# Mutating an antibody against a STAS-like domain

The target is a bacterial STAS-like domain-containing protein: MTQSRVSVAKDFSKYPAGRFIADGPASGEEFRERFLLPALRNNNSLIIELDGTRGYGSSFLEEAFGGAVREGFGPDFVRESIELVTDDESLKEEIYDYIDHGANPE

The starting antibody Fv, numbered sequentially along its heavy (H:) and light (L:) chains, with unprefixed numbers reserved for the target: VH: QITLKESGPTLVKPTQTLTLTCTVSGFSIAKHEVHWIRQPPGKALEWLGVILVTGGALYNAAFMSRLTITKDNSKNQVVLTMNNMDPVDTATYYCARLDLDDDAEVYWGQGTLVTVSS VL: DIQMTQSPSSLSASVGDRVTITCKASQDVDKYLAWYQQKPGKAPKLLIYDASSRYTGVPDRFSGSGYGTDFTFTISSLQPEDIATYFCQQDNSLPWTFGQGTKLEIK

This is the structural model for those sequences.
């Protein structure tokens, strides 16, 4: 399993916002399509650095991570394929919750 | 040595379209964002927008209807296009790499004065 | 948009004086506040980022402090080469916004 690394702030945007590509640049859908799905499809591990942004909206996170489950990847596979790097443990828990509930978002 | 250099016309007429090119050396625009910022004579700087590493652009809403920022990673160039120029758009235009967090790295172009006059 | 209001708009001081400039944001910008020096005909030069972090190569006499909406920039001992306009910038939210500047003169 090849491991790659992405920084949301440096490789994507310091201002991630919105759910879908139609909402504008730097959406949760765009992050999923550019970084997360390629890793999942190739059975690669992805380290995701989350610090350095000006925050994350729930729609962004849910679409990026919960949306990966809706693309047909099991929640356990998604969890095992990523490593979340942040000083904010509540952010990690929020993302894991979106993955676990991706098929049935609340 | 990192440099950014703005090039393009220095005089445009009202209603014309301005095109400026930022030529970057010493780092890859495939890996770093580039901002466009202008300064009217004697006034505060105005942020126009940024071209993201992904190729998407974010714009200041005040200019969004007439502003386009694009890039060509193979040429290491960023292009600003601004339609329907007006005398109030007279300003020095800068492209810049402004990584203001962590171990900050900041590089400004020298700027180019664009005068909009009949 | 977040407005950045600087005070004073201009000031005159002697070599060796302590100079203080303030910047107030219309909304909370956390620590995401930078200070620049600009001389006529030149691009801005970054002095301070993240409210209080000194940029590489910037002399120790330049400092910044603050959080949220109220920020202070200080030159501890004014030097002749410090004649310039100084301005703040928030990078918390897009669009980035800048103060109108403080013109510093040596008397």
């Amino acid at each position: 399993m090849t491991q790659s690394r992405v920084s949301v702030a440096k490789d994507f945007s310091k201002y991630p916002a919105g759910r879908f590509i139609a909402d504008g640049p730097a959406s949760g859908e765009e992050f999923r399509e550019r970084f997360l799905l390629p890793a999942l499809r190739n059975n690669n591990s992805l380290i995701i650095e989350l610090d350095g942004t000006r925050g994350y909206g729930s729609s962004f996170l849910e679409e990026a991570f919960g949306g990966a489950v809706r693309e047909g990847f099991g929640p356990d596979f998604v969890r095992e394929s990523i490593e979340l790097v942040t000083d904010d443990e509540s952010l990690k828990e929020e993302i894991y919750d979106y993955i676990d509930h991706g098929a049935n978002p609340e | 040595q990192i440099t950014l250099k703005e090039s393009g016309p220095t005089l445009v007429k009202p209603t014309q379209t301005l095109t400026l090119t930022c030529t970057v050396s010493g780092f890859s625009i495939a890996k770093h964002e580039v901002h466009w910022i202008r300064q009217p004579p004697g006034k505060a700087l105005e942020w126009l927008g940024v071209i993201l590493v992904t190729g998407g652009a974010l714009y200041n809403a005040a200019f969004m209807s007439r502003l386009t920022i694009t890039k060509d990673n193979s040429k290491n160039q960023v292009v600003l296009t601004m339609n329907n120029m007006d005398p109030v758009d007279t300003a020095t235009y800068y492209c810049a790499r402004l990584d203001l967090d962590d171990d900050a790295e900041v590089y400004w172009g020298q700027g180019t004065l664009v005068t909009v006059s009949s | 948009d977040i407005q950045m209001t600087q005070s004073p708009s201009s000031l005159s001081a002697s070599v060796g004086d302590r100079v203080t400039i303030t910047c107030k944001a219309s909304q909370d910008v956390d620590k995401y506040l930078a200070w620049y020096q600009q001389k006529p005909g030149k691009a801005p030069k970054l002095l301070i980022y993240d409210a209080s972090s000194r940029y590489t190569g910037v002399p120790d006499r330049f400092s910044g402090s603050g959080y949220g909406t109220d920020f202070t920039f200080t030159i501890s001992s004014l030097q002749p080469e410090d004649i310039a306009t100084y301005f703040c910038q928030q990078d918390n939210s897009l669009p980035w916004t800048f103060g109108q500047g403080t013109k510093l003169e040596i008397k």

All structures and binding outcomes described here come from computational prediction, and none has been measured.

1. What happens when H:T54S/H:D102N/L:S93M are made together? Prediction: the calculation disfavors the trio, and the starting design remains the running best. H:T54, in CDR-H2, rests against the target's F12 and R34 and makes a backbone hydrogen bond to R34. H:D102 has no lasting contact, and L:S93 only grazes Y15. The variant cannot be placed on the target with confidence. Losing threonine's methyl group is a plausible cost, but the three mutations cannot be judged separately.

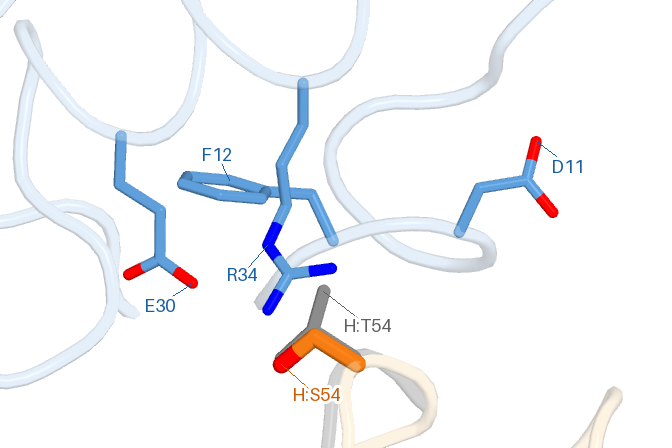
H:T54S, overlaid on the earlier pose near D11, F12, E30 and R34, with the old side chain gray, the new one orange and target residues blue. Each close-up shows one of several predicted models, with close polar atoms joined by dashes; the text counts only contacts that most of the models share.

2. What does H:L52E do in CDR-H2? Prediction: it diminishes binding. The leucine lightly touches F12, S13 and P25, whereas the glutamate variant has no reliable pose. In this setting, a charge beside phenylalanine and proline rings may give up its surrounding water without enough compensation.

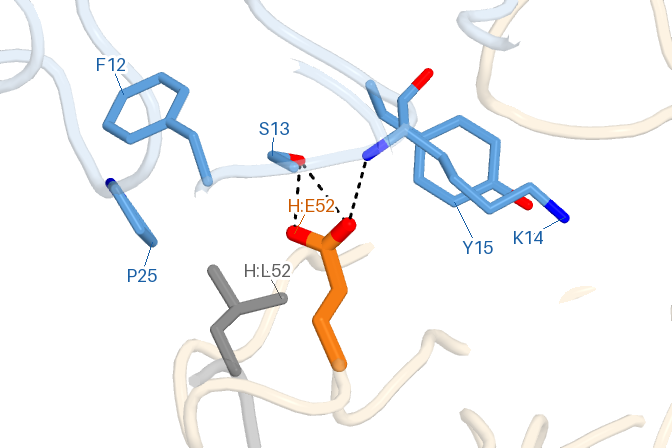
H:L52E beside the target's F12, S13, K14, Y15 and P25.

3. How does L:N92L fare in CDR-L3? Prediction: the mutation is deleterious. The asparagine sits at the fringe of Y15 and R54. Leucine is similar in size but lacks the amide's ability to form hydrogen bonds. No trustworthy complex emerges, and the faint original contacts do not explain the loss.

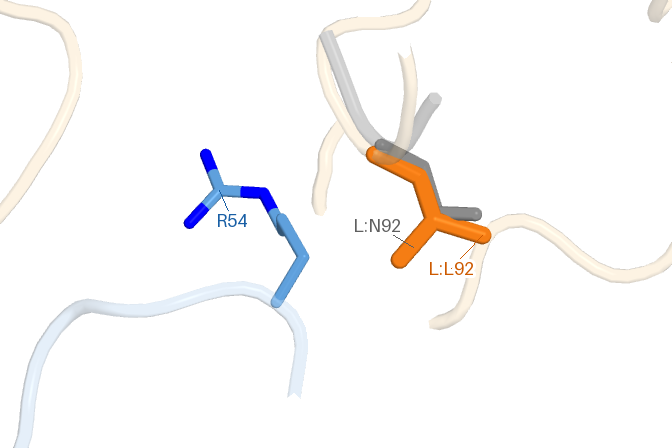
L:N92L, overlaid on the earlier pose next to the target's R54.

4. What about L:N92P at the same position? Prediction: a loss relative to the starting design. The light touch on Y15 and R54 gives way to an uncertain pose. Proline restricts the backbone, so it might disturb neighboring L:D91, which makes backbone hydrogen bonds to both of those target residues.

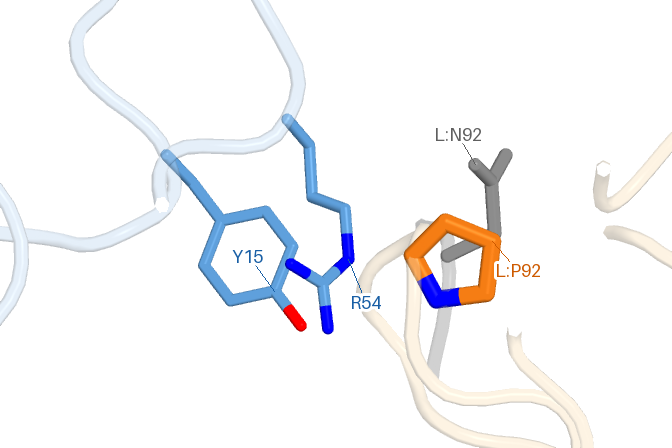
L:N92P, overlaid on the earlier pose with the target's Y15 and R54.

5. What is the effect of H:V106D in CDR-H3? Prediction: a large gain, making this variant the running best. Neither valine nor aspartate keeps a steady contact with the target here. The visible change is elsewhere in the loop, where H:D99 gains a salt bridge to K14. The benefit therefore seems indirect: aspartate may shift the loop's preferred shape, or its negative charge may suit a site rich in lysine and arginine. H:V106D is carried forward.

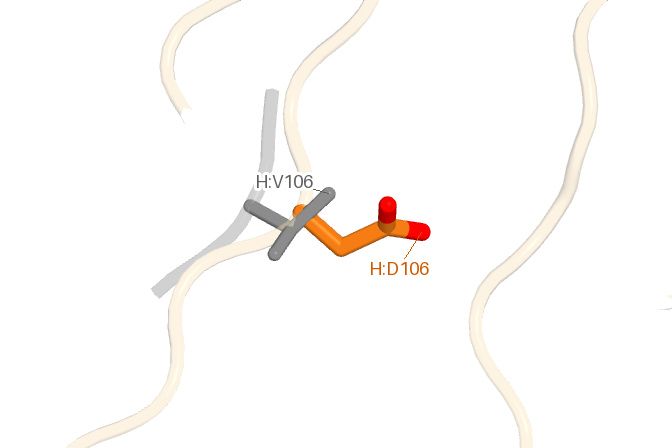
H:V106D, with no target residue near enough to be drawn.

6. How does the design respond to L:Y32Q in CDR-L1? Prediction: the mutation is strongly disfavored. The tyrosine lies against R54. Glutamine also lies against it and adds a hydrogen bond, yet the design fares much worse. A broad aromatic ring probably supports the arginine better than a flexible amide does, and a new hydrogen bond may merely replace one made with water.

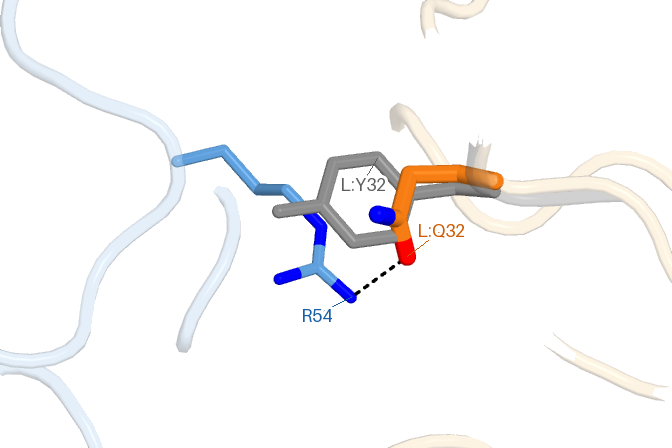
L:Y32Q at the target's R54, with the old binder overlaid on the new pose.

7. What does H:L52E do now that H:V106D is present? Prediction: it sharply diminishes binding, so the running best is unchanged. Leucine skims F12, S13, P25 and A26, while the glutamate variant finds no convincing placement. As before, the likely difficulty is an uncompensated charge against a partly nonpolar patch.

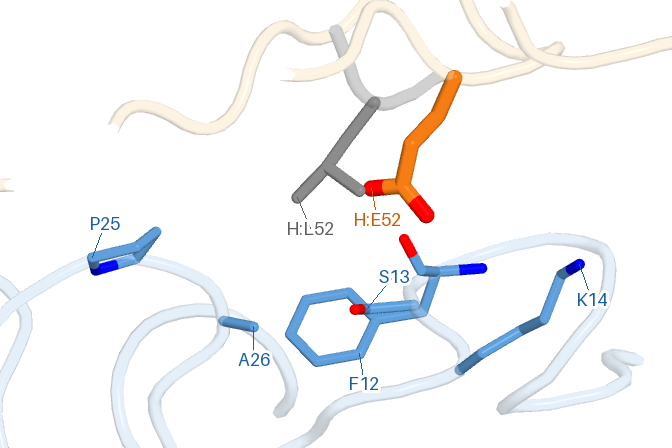
H:L52E among the target's F12, S13, K14, P25 and A26.

8. What comes of combining H:L52E/H:L58K/L:N92L? Prediction: the combination is beneficial, and all three mutations join the running best. Where leucine made only glancing contacts, H:E52 now sits against S13 and hydrogen bonds to it. H:K58 preserves the old leucine's packing against P25 and adds a hydrogen bond to the backbone of Y15, a double role suited to lysine's long hydrocarbon stem and charged tip. L:L92 settles against R54, which asparagine only brushed, and H:V53 recovers the contact with F12 that it had at the start. H:L52E and L:N92L were each disfavored alone, so context evidently matters. The lysine may balance the nearby glutamate's charge, but H:L58K has not been tried alone and cannot be given the credit.

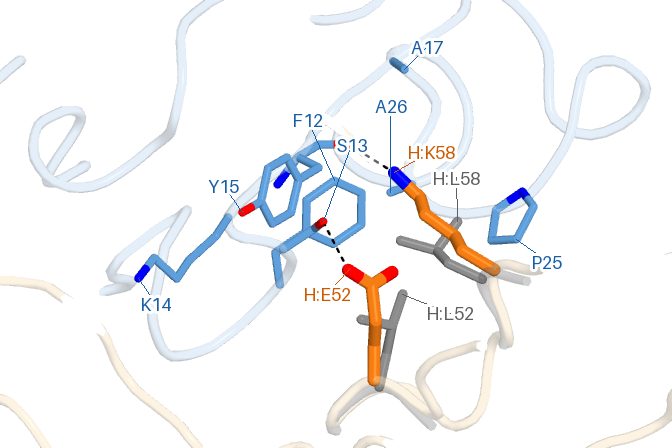
H:L58K and H:L52E with target residues including F12, S13, Y15 and P25.

9. Where does L:S93K leave the design? Prediction: it boosts binding, and the variant becomes the running best. Serine and lysine both make only marginal contact with Y15, so the contacts offer no explanation for the gain.

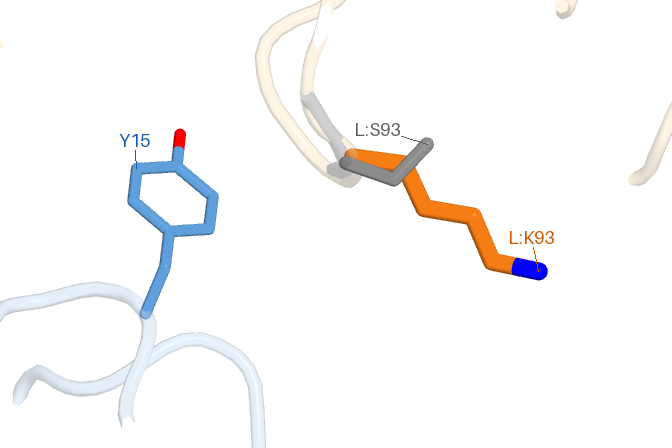
L:S93K near the target's Y15.

10. What follows from lengthening an acidic side chain with L:D91E? Prediction: a large loss. The aspartate forms a salt bridge with R54 and backbone hydrogen bonds to Y15 and R54. Glutamate keeps these and adds a salt bridge to K14 and another hydrogen bond to Y15, so the contacts alone would suggest an improvement. Its extra methylene may strain or crowd an arrangement that aspartate already fits.

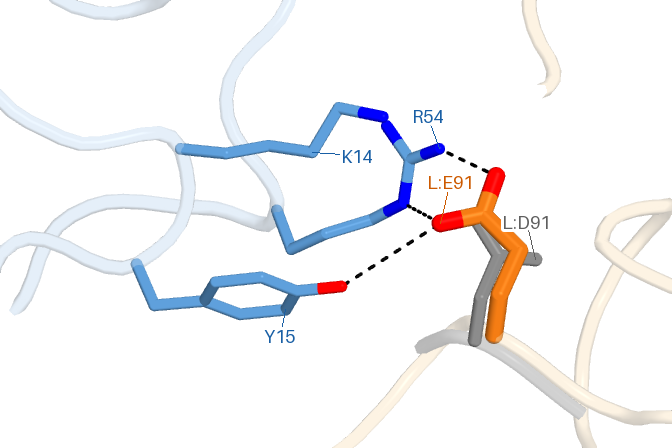
L:D91E with the target's K14, Y15 and R54.

11. And if that position turns nonpolar, with L:D91L? Prediction: the change is highly deleterious, and aspartate stays. Leucine branches at the same point as aspartate but cannot form the salt bridge with R54, and the variant has no dependable pose. Taken with the glutamate result, this suggests that the position needs both negative charge and short reach.

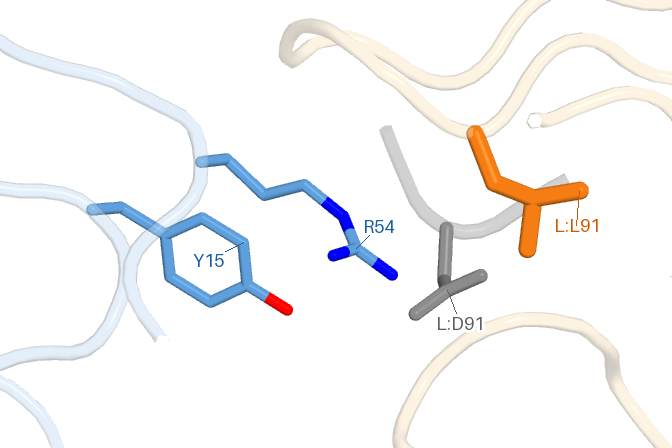
L:D91L facing the target's Y15 and R54.

12. How does L:L94F play out in CDR-L3? Prediction: the calculation heavily disfavors it. Both leucine and phenylalanine lean on Y15, but other contacts disappear. H:D99 loses a salt bridge to K10 that it makes in the running best, and L:L92 no longer nestles against R54. The larger ring may shift the way the antibody sits, keeping its own contact at the expense of others.

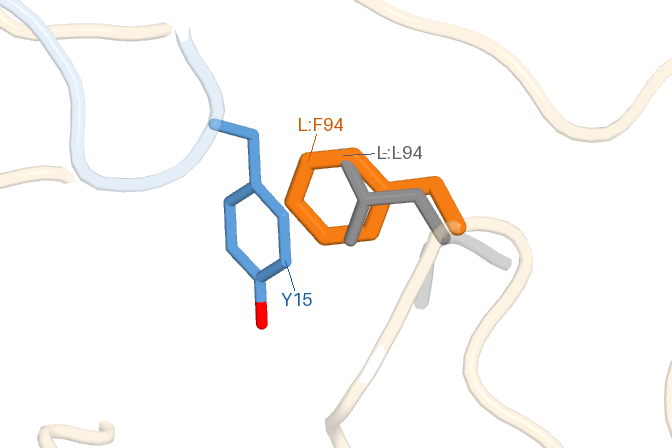
L:L94F against the target's Y15.

13. What does L:L94D do at the same spot? Prediction: binding is greatly diminished. Leucine offers a nonpolar surface to the Y15 ring, whereas the short, charged aspartate leaves the complex poorly defined. The two substitutions together suggest that Y15 is best met here by a hydrophobic side chain of moderate size.

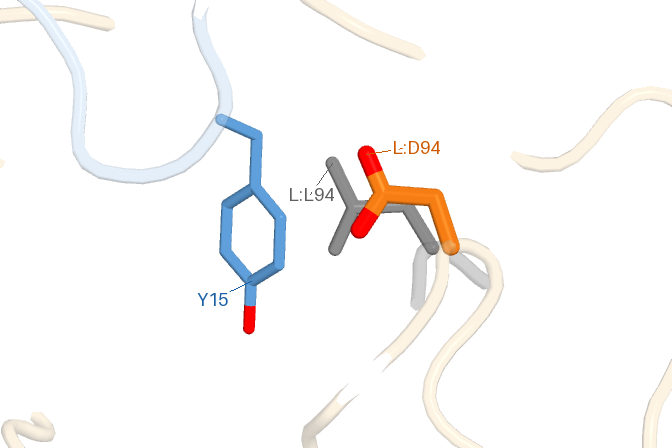
L:L94D, overlaid on the earlier pose beside the target's Y15.

14. How do H:D101P/L:L92V/L:L94F behave as a set? Prediction: a steep loss, and none is kept. In the running best, H:D101 forms salt bridges with K14 and R54, L:L92 lies along R54, and L:L94 meets Y15. The variant yields no credible pose. Proline removes the charge and constrains CDR-H3, while valine shortens the reach toward R54. Either could hurt, but L:L94F is already strongly disfavored alone, so their shares are unknown.

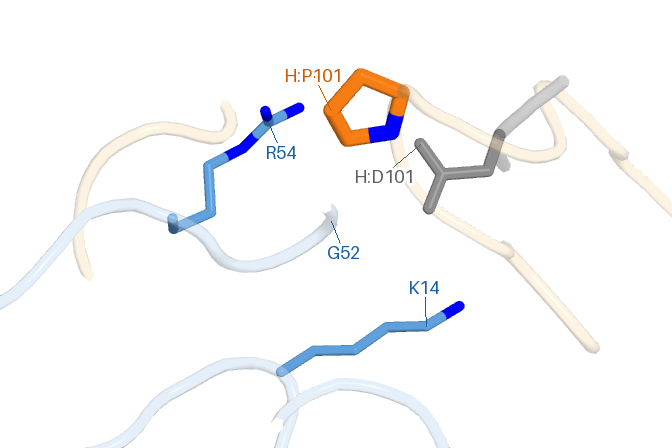
H:D101P with the target's K14, G52 and R54.

15. What is the result of H:T54E in CDR-H2? Prediction: it is markedly deleterious, and the running best stands. Threonine fits against F12 and R34, with a backbone hydrogen bond to the latter. Glutamate could in principle pair with that arginine, but no well-defined complex appears. The longer side chain may fit poorly beside F12, or be repelled by the target's nearby D11 and E30.

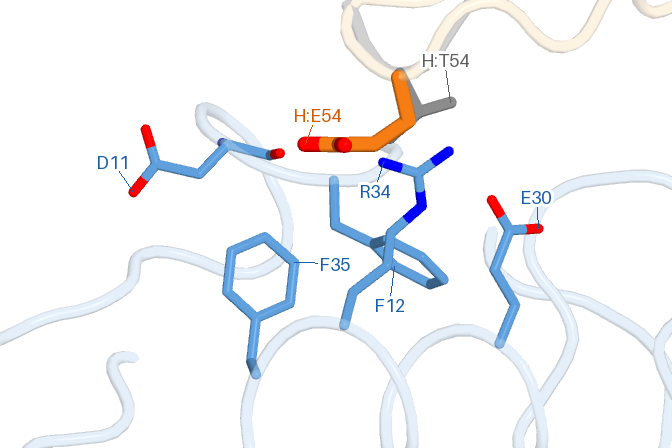
H:T54E, overlaid on the earlier pose with the target's D11, F12, E30, R34 and F35.

The best design overall is variant 9, which carries H:L52E/H:L58K/H:V106D/L:N92L/L:S93K. It is predicted to bind far better than the starting antibody, and its interface is modelled with confidence.

Its sequence is: VH: QITLKESGPTLVKPTQTLTLTCTVSGFSIAKHEVHWIRQPPGKALEWLGVIEVTGGAKYNAAFMSRLTITKDNSKNQVVLTMNNMDPVDTATYYCARLDLDDDAEDYWGQGTLVTVSS VL: DIQMTQSPSSLSASVGDRVTITCKASQDVDKYLAWYQQKPGKAPKLLIYDASSRYTGVPDRFSGSGYGTDFTFTISSLQPEDIATYFCQQDLKLPWTFGQGTKLEIK

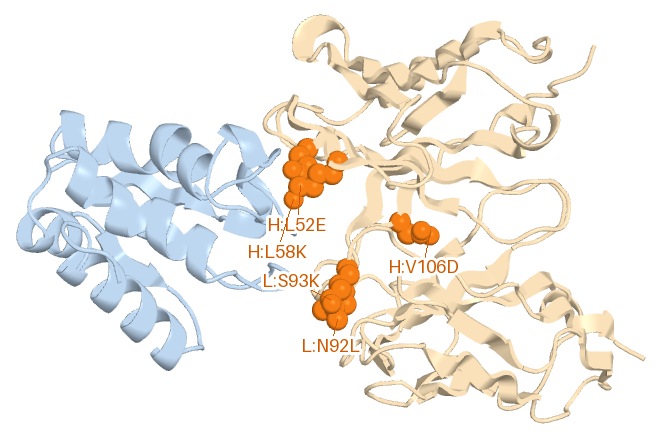
The final complex, with the target pale blue, the binder pale orange and the side chains that differ from the start as orange spheres.

What does this target want from a binder? The predictions favor short acidic side chains facing its basic residues: H:D99 with K10 and K14, H:D101 with K14 and R54, and L:D91 with R54. Around these salt bridges they favor well-fitted nonpolar surfaces. R54 is flanked by aromatic L:Y32 and aliphatic L:L92, and it makes a backbone hydrogen bond with H:L100. Y15 is met by a medium-sized hydrophobe, L:L94, and a hydrogen bond from L:W96.

In CDR-H2, the favored arrangement has compact H:V53 and H:T54 against the patch formed by D11, F12 and R34. Beside them, H:E52 and H:K58 supply hydrogen bonds to S13 and the Y15 backbone, a pairing supported only as a set with L:L92. Aspartate at H:106 and lysine at L:93 are also favored, despite little or no direct contact.

The calculations argue against lengthening L:D91 or making it nonpolar, trading the L:Y32 ring for glutamine, and putting phenylalanine or aspartate at L:94. They also disfavor proline at L:92, glutamate at H:54, and glutamate at H:52 without its companion mutations. An added hydrogen bond or salt bridge does not ensure a predicted gain on this surface, so each side chain is best judged by its fit with the rest of the interface.